# Side-chain substitutions in a nanobody directed at a sporulation protein

An exposed β-strand edge bordered by hydrophobic and acidic residues poses a mixed chemical problem. A binder must satisfy backbone hydrogen-bonding groups and cover nonpolar surface without stranding nearby carboxylates away from water. The target here, a sporulation protein from Candidatus Egerieicola (possibly one domain of it), presented such a site to a nanobody. All structures and binding outcomes below came from computational prediction rather than measurement.

Target sequence: MTEPKTMMPHQLILEEKSRLSLTGVTGILSFDEACAVVETTLGQLTVEGQHLHIQKSDVETGDLVMDGQVNALSYKPLKKGGDGLLTRLLK

Starting nanobody: QVQLQESGGGLVQAGDSLRLSCAASGRTSRIKMMGWFRQAPGKEREFVAASGRETYYADSVKGRFTISRNNAKNTVYLQMNSLKPEDTAVYYCVANKRYLGIVITKAEFWAYWGQGTQVTVSS

The predicted pose of the binder on its target:
């Protein structure tokens, strides 16, 4: 059976610089209290902050909610070979 | 939901080989990654191997273990060669509907877990 290729559209809602709600999250590349790097349907999102932690993660819907102090948000286009970084770190 | 069922565990001697299998059932069509963790008595769960965009291995098993996957059967395999007493553990199949980067080694980022199969390697 062919899965629908569409996912929930990517949305980003930041409340009080302390609650970040995301939809369309397709991957989690790295995550710690200072920095989260996630893949979305529209690109790679880097979240810089302090005391970041996941409040809610739903892999069925693609929702990801994190709490903490959010200092910066930046997008980069999806990169070919994003898993090359993982390969270097695990070698 | 996704259910994972491991098989193939057992008691073997050091130097032997063993092959683990894990079949996924339920809502399996969006599984992006499958893999294996293990837990030795009194220790934390540790990452063993995963198959996603590429294959990934813990340093302690590189060159000895091989992960493979049959997507048509929603099944992942772990071929374990040159087994050592240190490989003794309960082996858990894991799966996720997201790709994982460096967090692949952290158990809390894997959404689905099997019940585990015991592997015991005697010296």
């Amino acid at each position: 059976m062919t899965e629908p290729k569409t996912m929930m559209p990517h949305q980003l809602i930041l409340e009080e610089k302390s609650r970040l709600s995301l939809t369309g999250v397709t991957g989690i590349l790295s995550f710690d209290e200072a920095c989260a790097v996630v893949e979305t349907t529209l690109g790679q999102l880097t979240v810089e902050g302090q005391h970041l932690h996941i409040q809610k993660s739903d892999v069925e819907t693609g929702d990801l909610v994190m709490d903490g102090q959010v200092n910066a948000l930046s997008y980069k286009p999806l990169k070919k070979g994003g898993d090359g970084l993982l390969t270097r770190l695990l070698k | 939901q996704v259910q994972l069922q491991e098989s193939g565990g057992g008691l073997v001697q050091a130097g032997d080989s063993l092959r683990l299998s894990c079949a996924a059932s339920g809502r399996t069509s969006r599984i992006k990654m499958m893999g294996w963790f293990r837990q030795a008595p009194g220790k934390e769960r540790e990452f063993v191997a995963a198959s996603g965009r590429e294959t990934y291995y813990a340093d302690s098993v590189k060159g000895r273990f091989t992960i493979s996957r049959n997507n048509a059967k929603n099944t992942v395999y772990l071929q374990m060669n040159s087994l050592k007493p240190e490989d003794t553990a309960v082996y858990y199949c894991v799966a996720n509907k997201r790709y994982l980067g460096i967090v692949i080694t952290k158990a809390e980022f894997w959404a689905y877990w099997g019940q585990g199969t015991q592997v015991t390697v005697s010296s």

Residues are numbered sequentially along each chain, without an antibody numbering scheme, and belong to the nanobody unless marked as the target's. Initially, CDR3 residues Y99, G101 and I102 paired through their backbone with the target strand containing T26, I28 and L29. Each trial was compared with the baseline, the best design up to that point.

## Trial 1

Substituting S to A at position 29 and Y to K at position 112 greatly decreased predicted affinity. S29 had made no lasting contact, whereas Y112 had covered target V59 and hydrogen-bonded to target E60. No reliable complex emerged, but the loss suggested that a complementary charge might not replace the aromatic ring.

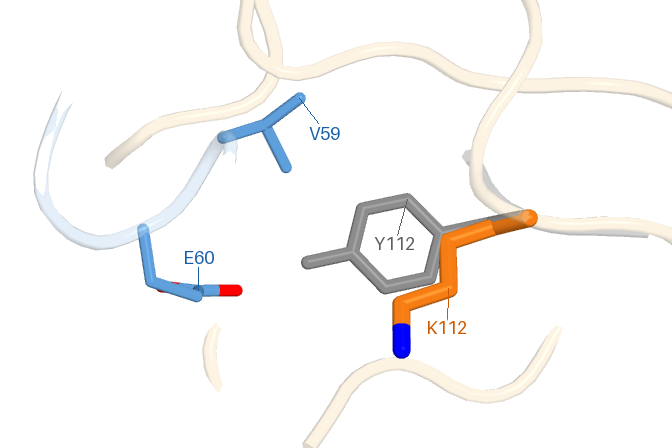
Y to K at position 112, overlaid on the baseline pose near target V59 and E60, with the old side chain gray, the new one orange and target residues blue. Here and below, any dashes link polar atoms that lie close in one sampled model; the text follows the consensus of the predictions, so the two can differ.

## Trial 2

E to S at position 54, R to H at 98 and I to L at 102 were together predicted to weaken binding severely. The model could not place this variant with confidence. Removing E54 from beside the like-charged target D83 might have been harmless, but I102 lay in the paired strand, and R98 had hydrogen-bonded to target V25, S57, G62 and D63. Histidine probably lacked the reach for that network.

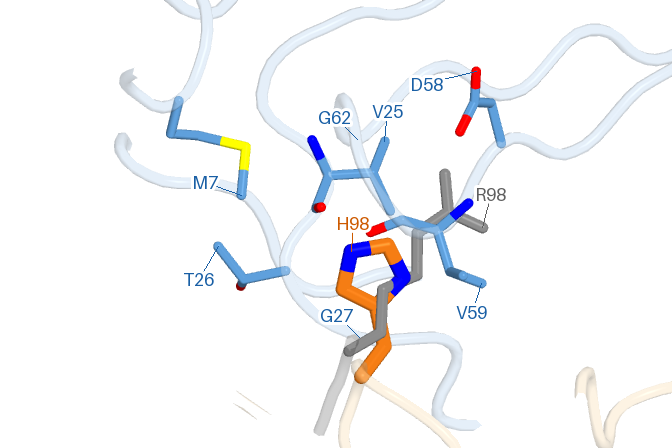
R to H at position 98, with target V25, T26, V59 and G62.

## Trial 3

With S to P at position 29, D to E at 59 and R to H at 98, the nanobody was far less likely to bind, by the model. Again, no dependable pose formed. S29 had been free of the target and D59 had only grazed target L90, leaving the recurring histidine as the main suspect.

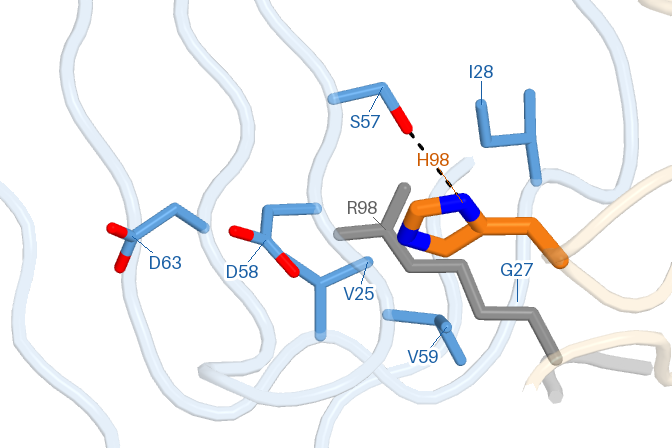
R to H at position 98, with target V25, I28, S57 and D63.

## Trial 4

S to N at position 29, R to Y at 53 and Y to R at 99 left predicted affinity essentially unchanged, and the baseline was retained. Y53 lay against target G84, giving up the salt bridge to target E39, but R99 took over that bridge while preserving the backbone pairing. One arginine apparently compensated for the other. N29 stayed clear of the target, and R98 lost its bond to target G62.

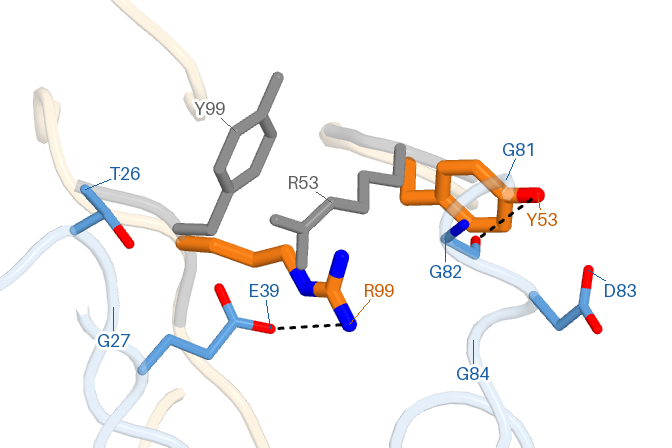
Y to R at position 99 and R to Y at 53, with target T26, E39 and G84.

## Trial 5

R to G at position 53 and V to P at 103 caused a steep fall in predicted affinity, leaving no credible complex. Glycine removed the partner of target E39. V103 had rested on target I28, S30 and F31, and proline, with its restricted backbone, may have distorted the end of the paired strand.

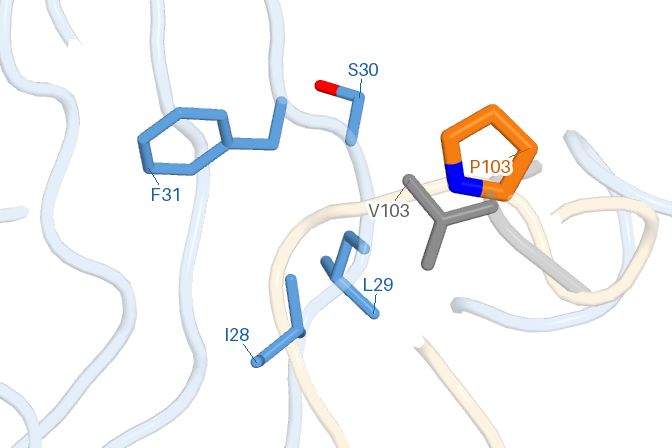
V to P at position 103, overlaid on the baseline pose beside target I28, S30 and F31.

## Trial 6

R to W at both positions 27 and 98 increased predicted affinity, and this variant became the baseline. W27 met target E3 and P4, where arginine had made no stable contact. W98 kept the hydrogen bond to the target V25 backbone and extended its nonpolar contact to target G27, S57 and G62 through L64. The broad indole plausibly filled this pocket well enough to offset arginine's other hydrogen bonds, although either tryptophan could have supplied the gain. K97 also acquired a salt bridge to target E3.

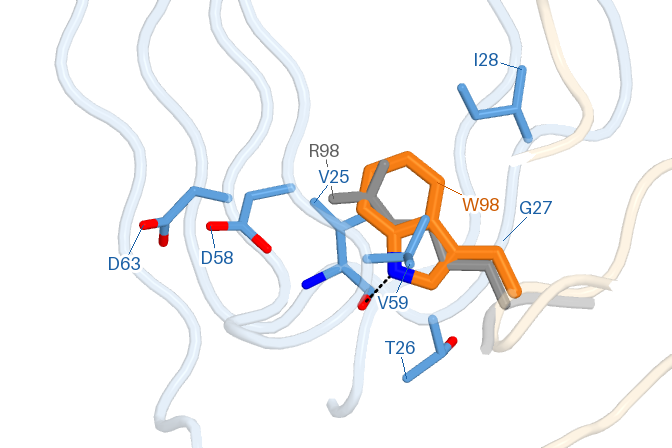
R to W at position 98, with target V25, G27, I28, V59 and D63.

## Trial 7

S to G at position 29 and R to L at 53 were predicted to weaken binding greatly. In the new baseline, S29 had hydrogen-bonded to target E3 through both backbone and side chain. Glycine lost these bonds, while leucine abandoned target E39. W27 and R30 lost contacts too, suggesting that CDR1 had loosened more widely.

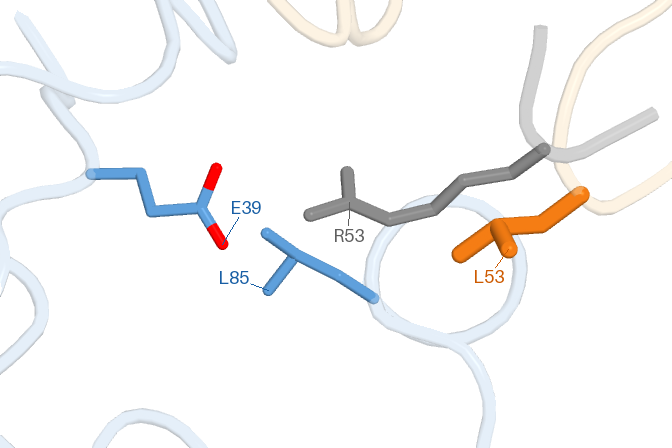
R to L at position 53, with target E39 and L85.

## Trial 8

The model judged a variant with R to L at position 53 and G to I at 101 much less likely to bind. Its placement was uncertain. G101 had formed backbone hydrogen bonds with target I28 and L29, which a branched side chain might have obstructed, but the E39 salt bridge was also removed.

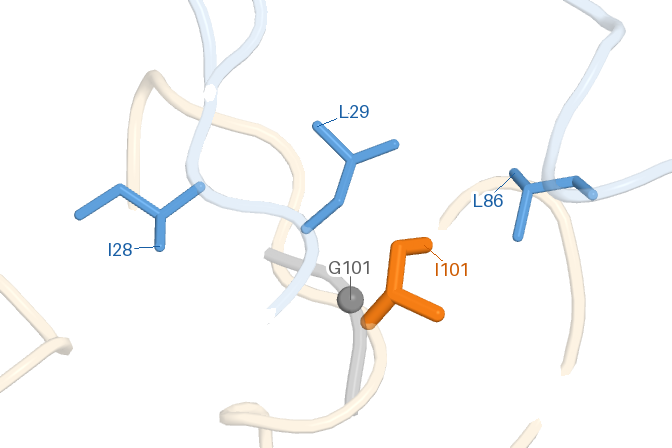
G to I at position 101, with target I28, L29 and L86.

## Trial 9

Predicted affinity decreased with W to R at position 27, R to G at 53 and W to L at 98. R27 and G53 left their target partners, and the nanobody settled differently. L98 still touched target V25, T26, I28 and V59, but covered less of the pocket than tryptophan and had no side-chain donor for the V25 backbone.

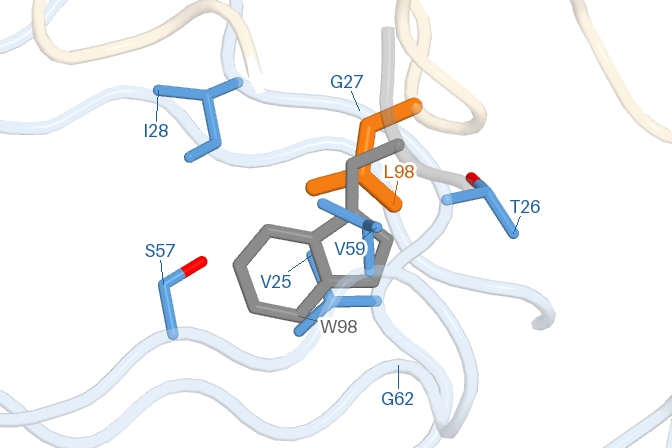
W to L at position 98, with target V25, T26, I28 and V59.

## Trial 10

K to R at position 97 and V to L at 103 sharply lowered predicted affinity. K97 had bridged target E3 and E60, and V103 had contacted target I28, S30 and F31. Both substitutions preserved chemical character, so shape may have mattered, but without a trustworthy pose the cause remained unresolved.

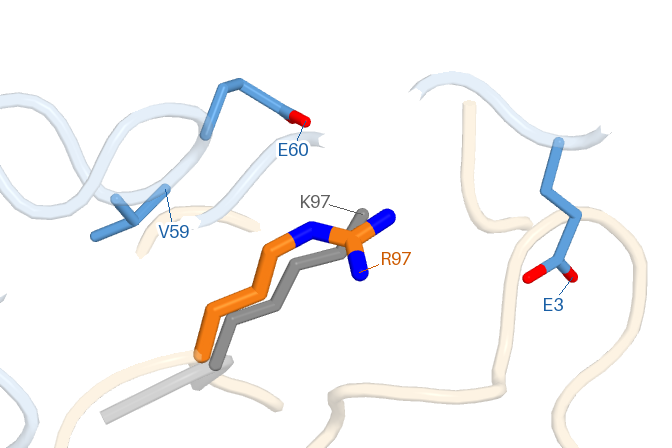
K to R at position 97, with target E3, V59 and E60.

## Trial 11

N to T at position 96 and K to L at 97 were predicted to strengthen binding, and both were carried forward. Position 96 only brushed target V59 before and after. L97 surrendered lysine's salt bridges but stayed against target V59 and E60, and R30 lost its salt bridges as well. Meanwhile W27 and Y112 gained contact with target E60, and W98 with target D58. Close nonpolar packing here appeared to outweigh exposed charge pairs.

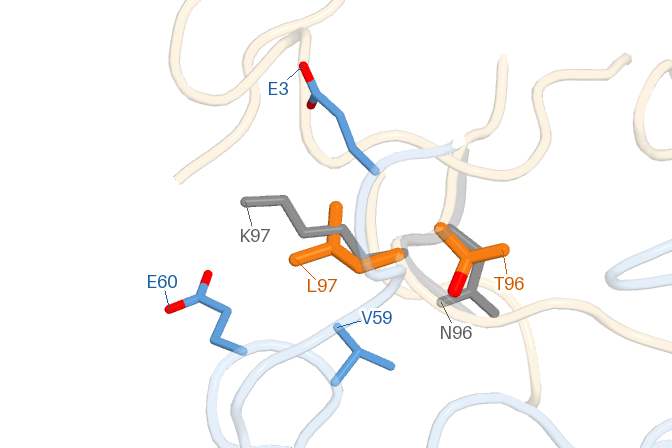
K to L at position 97 and N to T at 96, with target E3, V59 and E60.

## Trial 12

R to K at position 30 and Y to T at 112 made binding far less likely, by the model. K30 lost arginine's hydrogen bond to the target E60 backbone and merely skimmed target E3. Threonine, presumably too short, reached neither target V59 nor E60, and A111 also left V59.

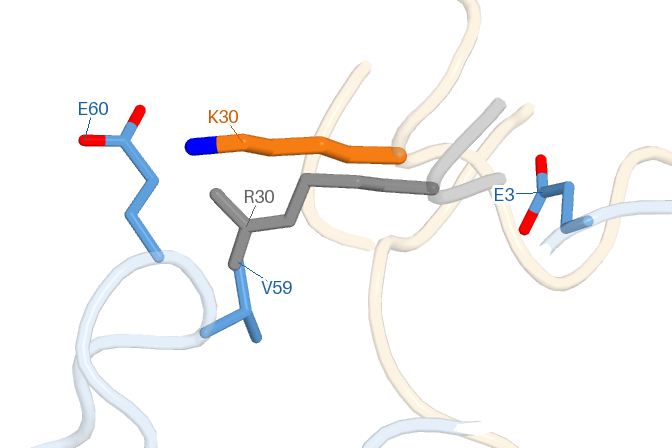
R to K at position 30, with target E3, V59 and E60.

## Trial 13

A large decrease in predicted affinity followed W to Y at position 27, W to V at 98 and I to V at 102. V102 preserved its backbone pairing, but V98 lost the target V25 hydrogen bond and much of the pocket. Y27 touched target P4 instead of E60. The nanobody moved, drawing L97 off target V59 and E60 and bringing R45 near the like-charged target K56, consistent with an underfilled pocket no longer fixing its orientation.

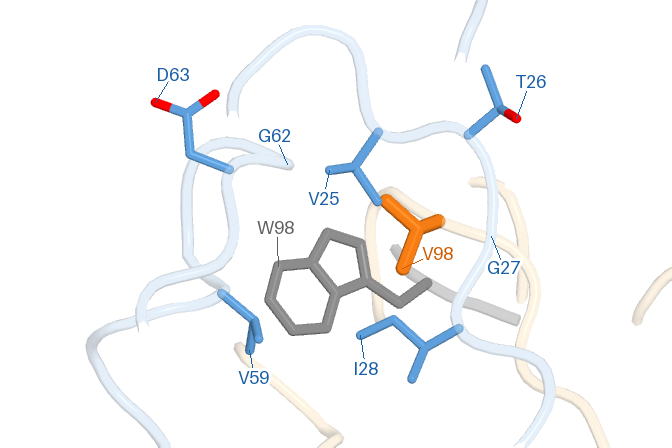
W to V at position 98, with target V25, T26, I28 and G62.

## Trial 14

R to Y at position 30 and Y to N at 112 were predicted to weaken binding drastically. No convincing complex was obtained. Both original residues had hydrogen-bonded to target E60, and asparagine probably could not match tyrosine's coverage of target V59.

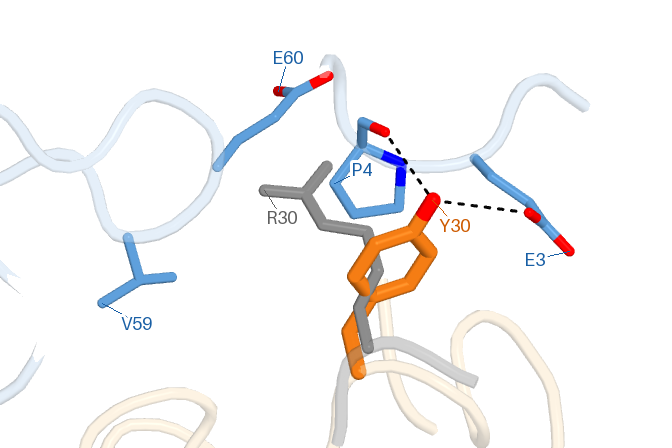
R to Y at position 30, with target E3, P4, V59 and E60.

## Trial 15

K to N at position 32, Y to F at 99 and I to L at 104 raised predicted affinity, and all three entered the baseline. Position 32 remained away from the target. F99 kept the strand pairing and added contact with target L29, while L104 reached target L90, where isoleucine had lacked a stable partner. These hydrophobic additions probably outweighed the loss of W98's contact with target D58.

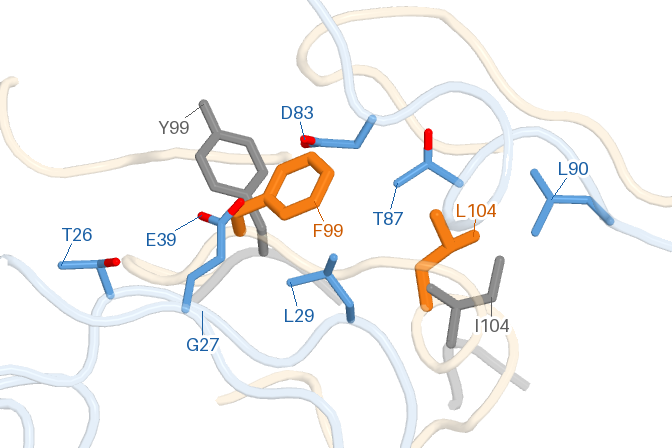
Y to F at position 99 and I to L at 104, with target T26, L29 and L90.

## Trial 16

With T to S at position 28, R to Q at 53 and A to E at 111, predicted affinity fell. S28 lost a backbone hydrogen bond to target E3, and neutral Q53 did not engage target E39. E111 still contacted target V59, although its charge may have been unwelcome on this acidic loop.

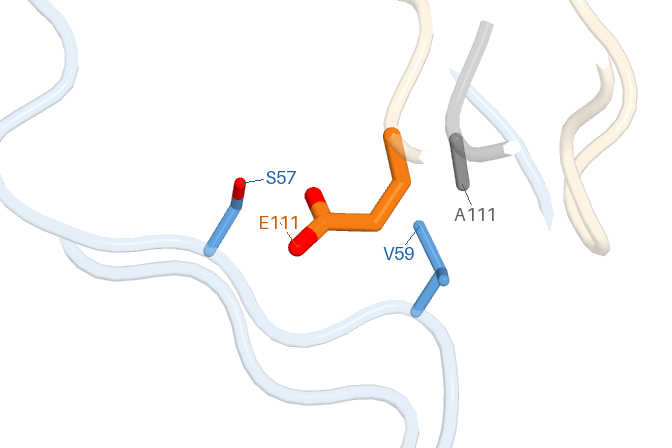
A to E at position 111, with target S57 and V59.

## Trial 17

G to A at position 26 and Y to L at 112 left the nanobody much less likely to bind, by the model. A26 lost a marginal contact with target E3, and L112 disengaged from target V59 and E60, suggesting that hydrophobicity alone was insufficient there. Q1 and R30 also lost hydrogen bonds to target E60, although W27 gained one.

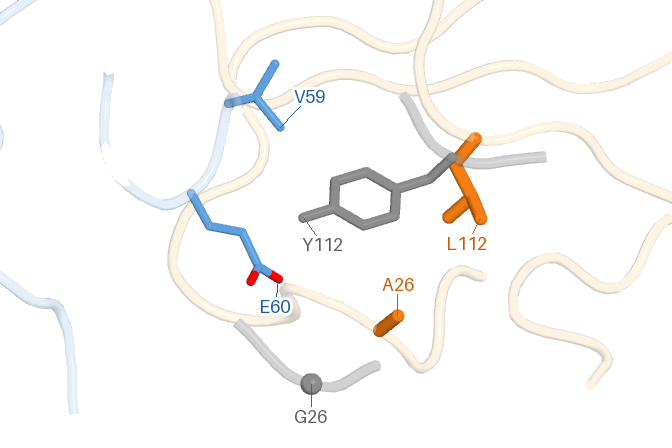
Y to L at position 112 and G to A at 26, with target V59 and E60.

## Trial 18

W to R at position 27, W to L at 98 and I to L at 102 reduced predicted affinity substantially. L102 reproduced isoleucine's contacts, pointing toward the two missing tryptophans. R27 no longer covered target E3, P4 or E60, and L98 again occupied only part of the pocket.

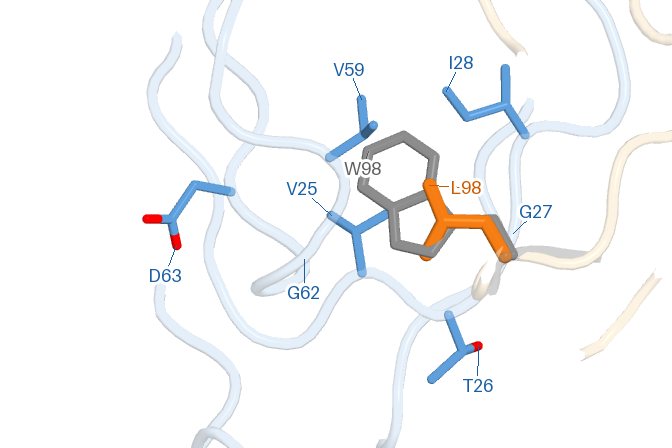
W to L at position 98, with target V25, I28, G62 and D63.

## Trial 19

R to P at position 30, F to G at 99 and L to A at 104 were predicted to weaken binding. P30 left target P4 and E60, and A104 fell short of target L90. G99 maintained the backbone pairing but lost target L29. The nanobody changed position and shed further E60 contacts, suggesting that strand pairing needed side-chain support.

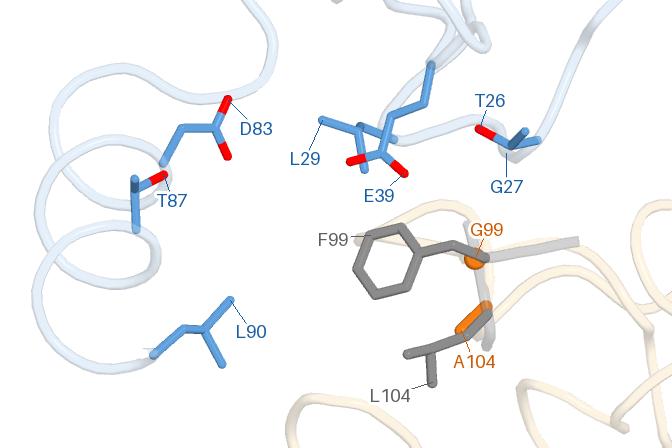
F to G at position 99 and L to A at 104, with target T26, L29 and L90.

## The final design and the requirements of the site

The best design came from trial 15, carrying W27, N32, T96, L97, W98, F99 and L104. Its interface was confidently modelled, and its predicted affinity far exceeded that of the start.

Final nanobody: QVQLQESGGGLVQAGDSLRLSCAASGWTSRINMMGWFRQAPGKEREFVAASGRETYYADSVKGRFTISRNNAKNTVYLQMNSLKPEDTAVYYCVATLWFLGIVLTKAEFWAYWGQGTQVTVSS

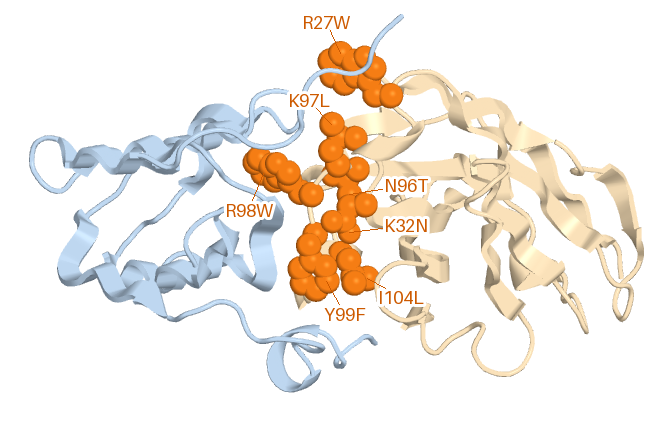
The final complex, with the target pale blue, the nanobody pale orange and side chains differing from the start as orange spheres.

Because substitutions always came in groups, individual preferences remained inferences. The predictions favored a CDR3 backbone paired with target T26, I28 and L29, anchored by a large, hydrogen-bond-donating tryptophan at position 98. Nonpolar F99, V103 and L104 covered target L29, I28 and L90, respectively. Around target V59 and E60, the preferred combination was nonpolar L97, aromatic W27 and Y112, and hydrogen-bonding R30, while T28 and S29 held target E3. Target E39 appeared to need an arginine partner, normally at position 53.

The predictions argued against smaller residues at position 98, replacing Y112, adding bulk at G101, altering V103 and leaving target E39 unpaired. Overall, they favored a strand partner with close-fitting aromatic and aliphatic side chains, supported by a few well-placed polar contacts.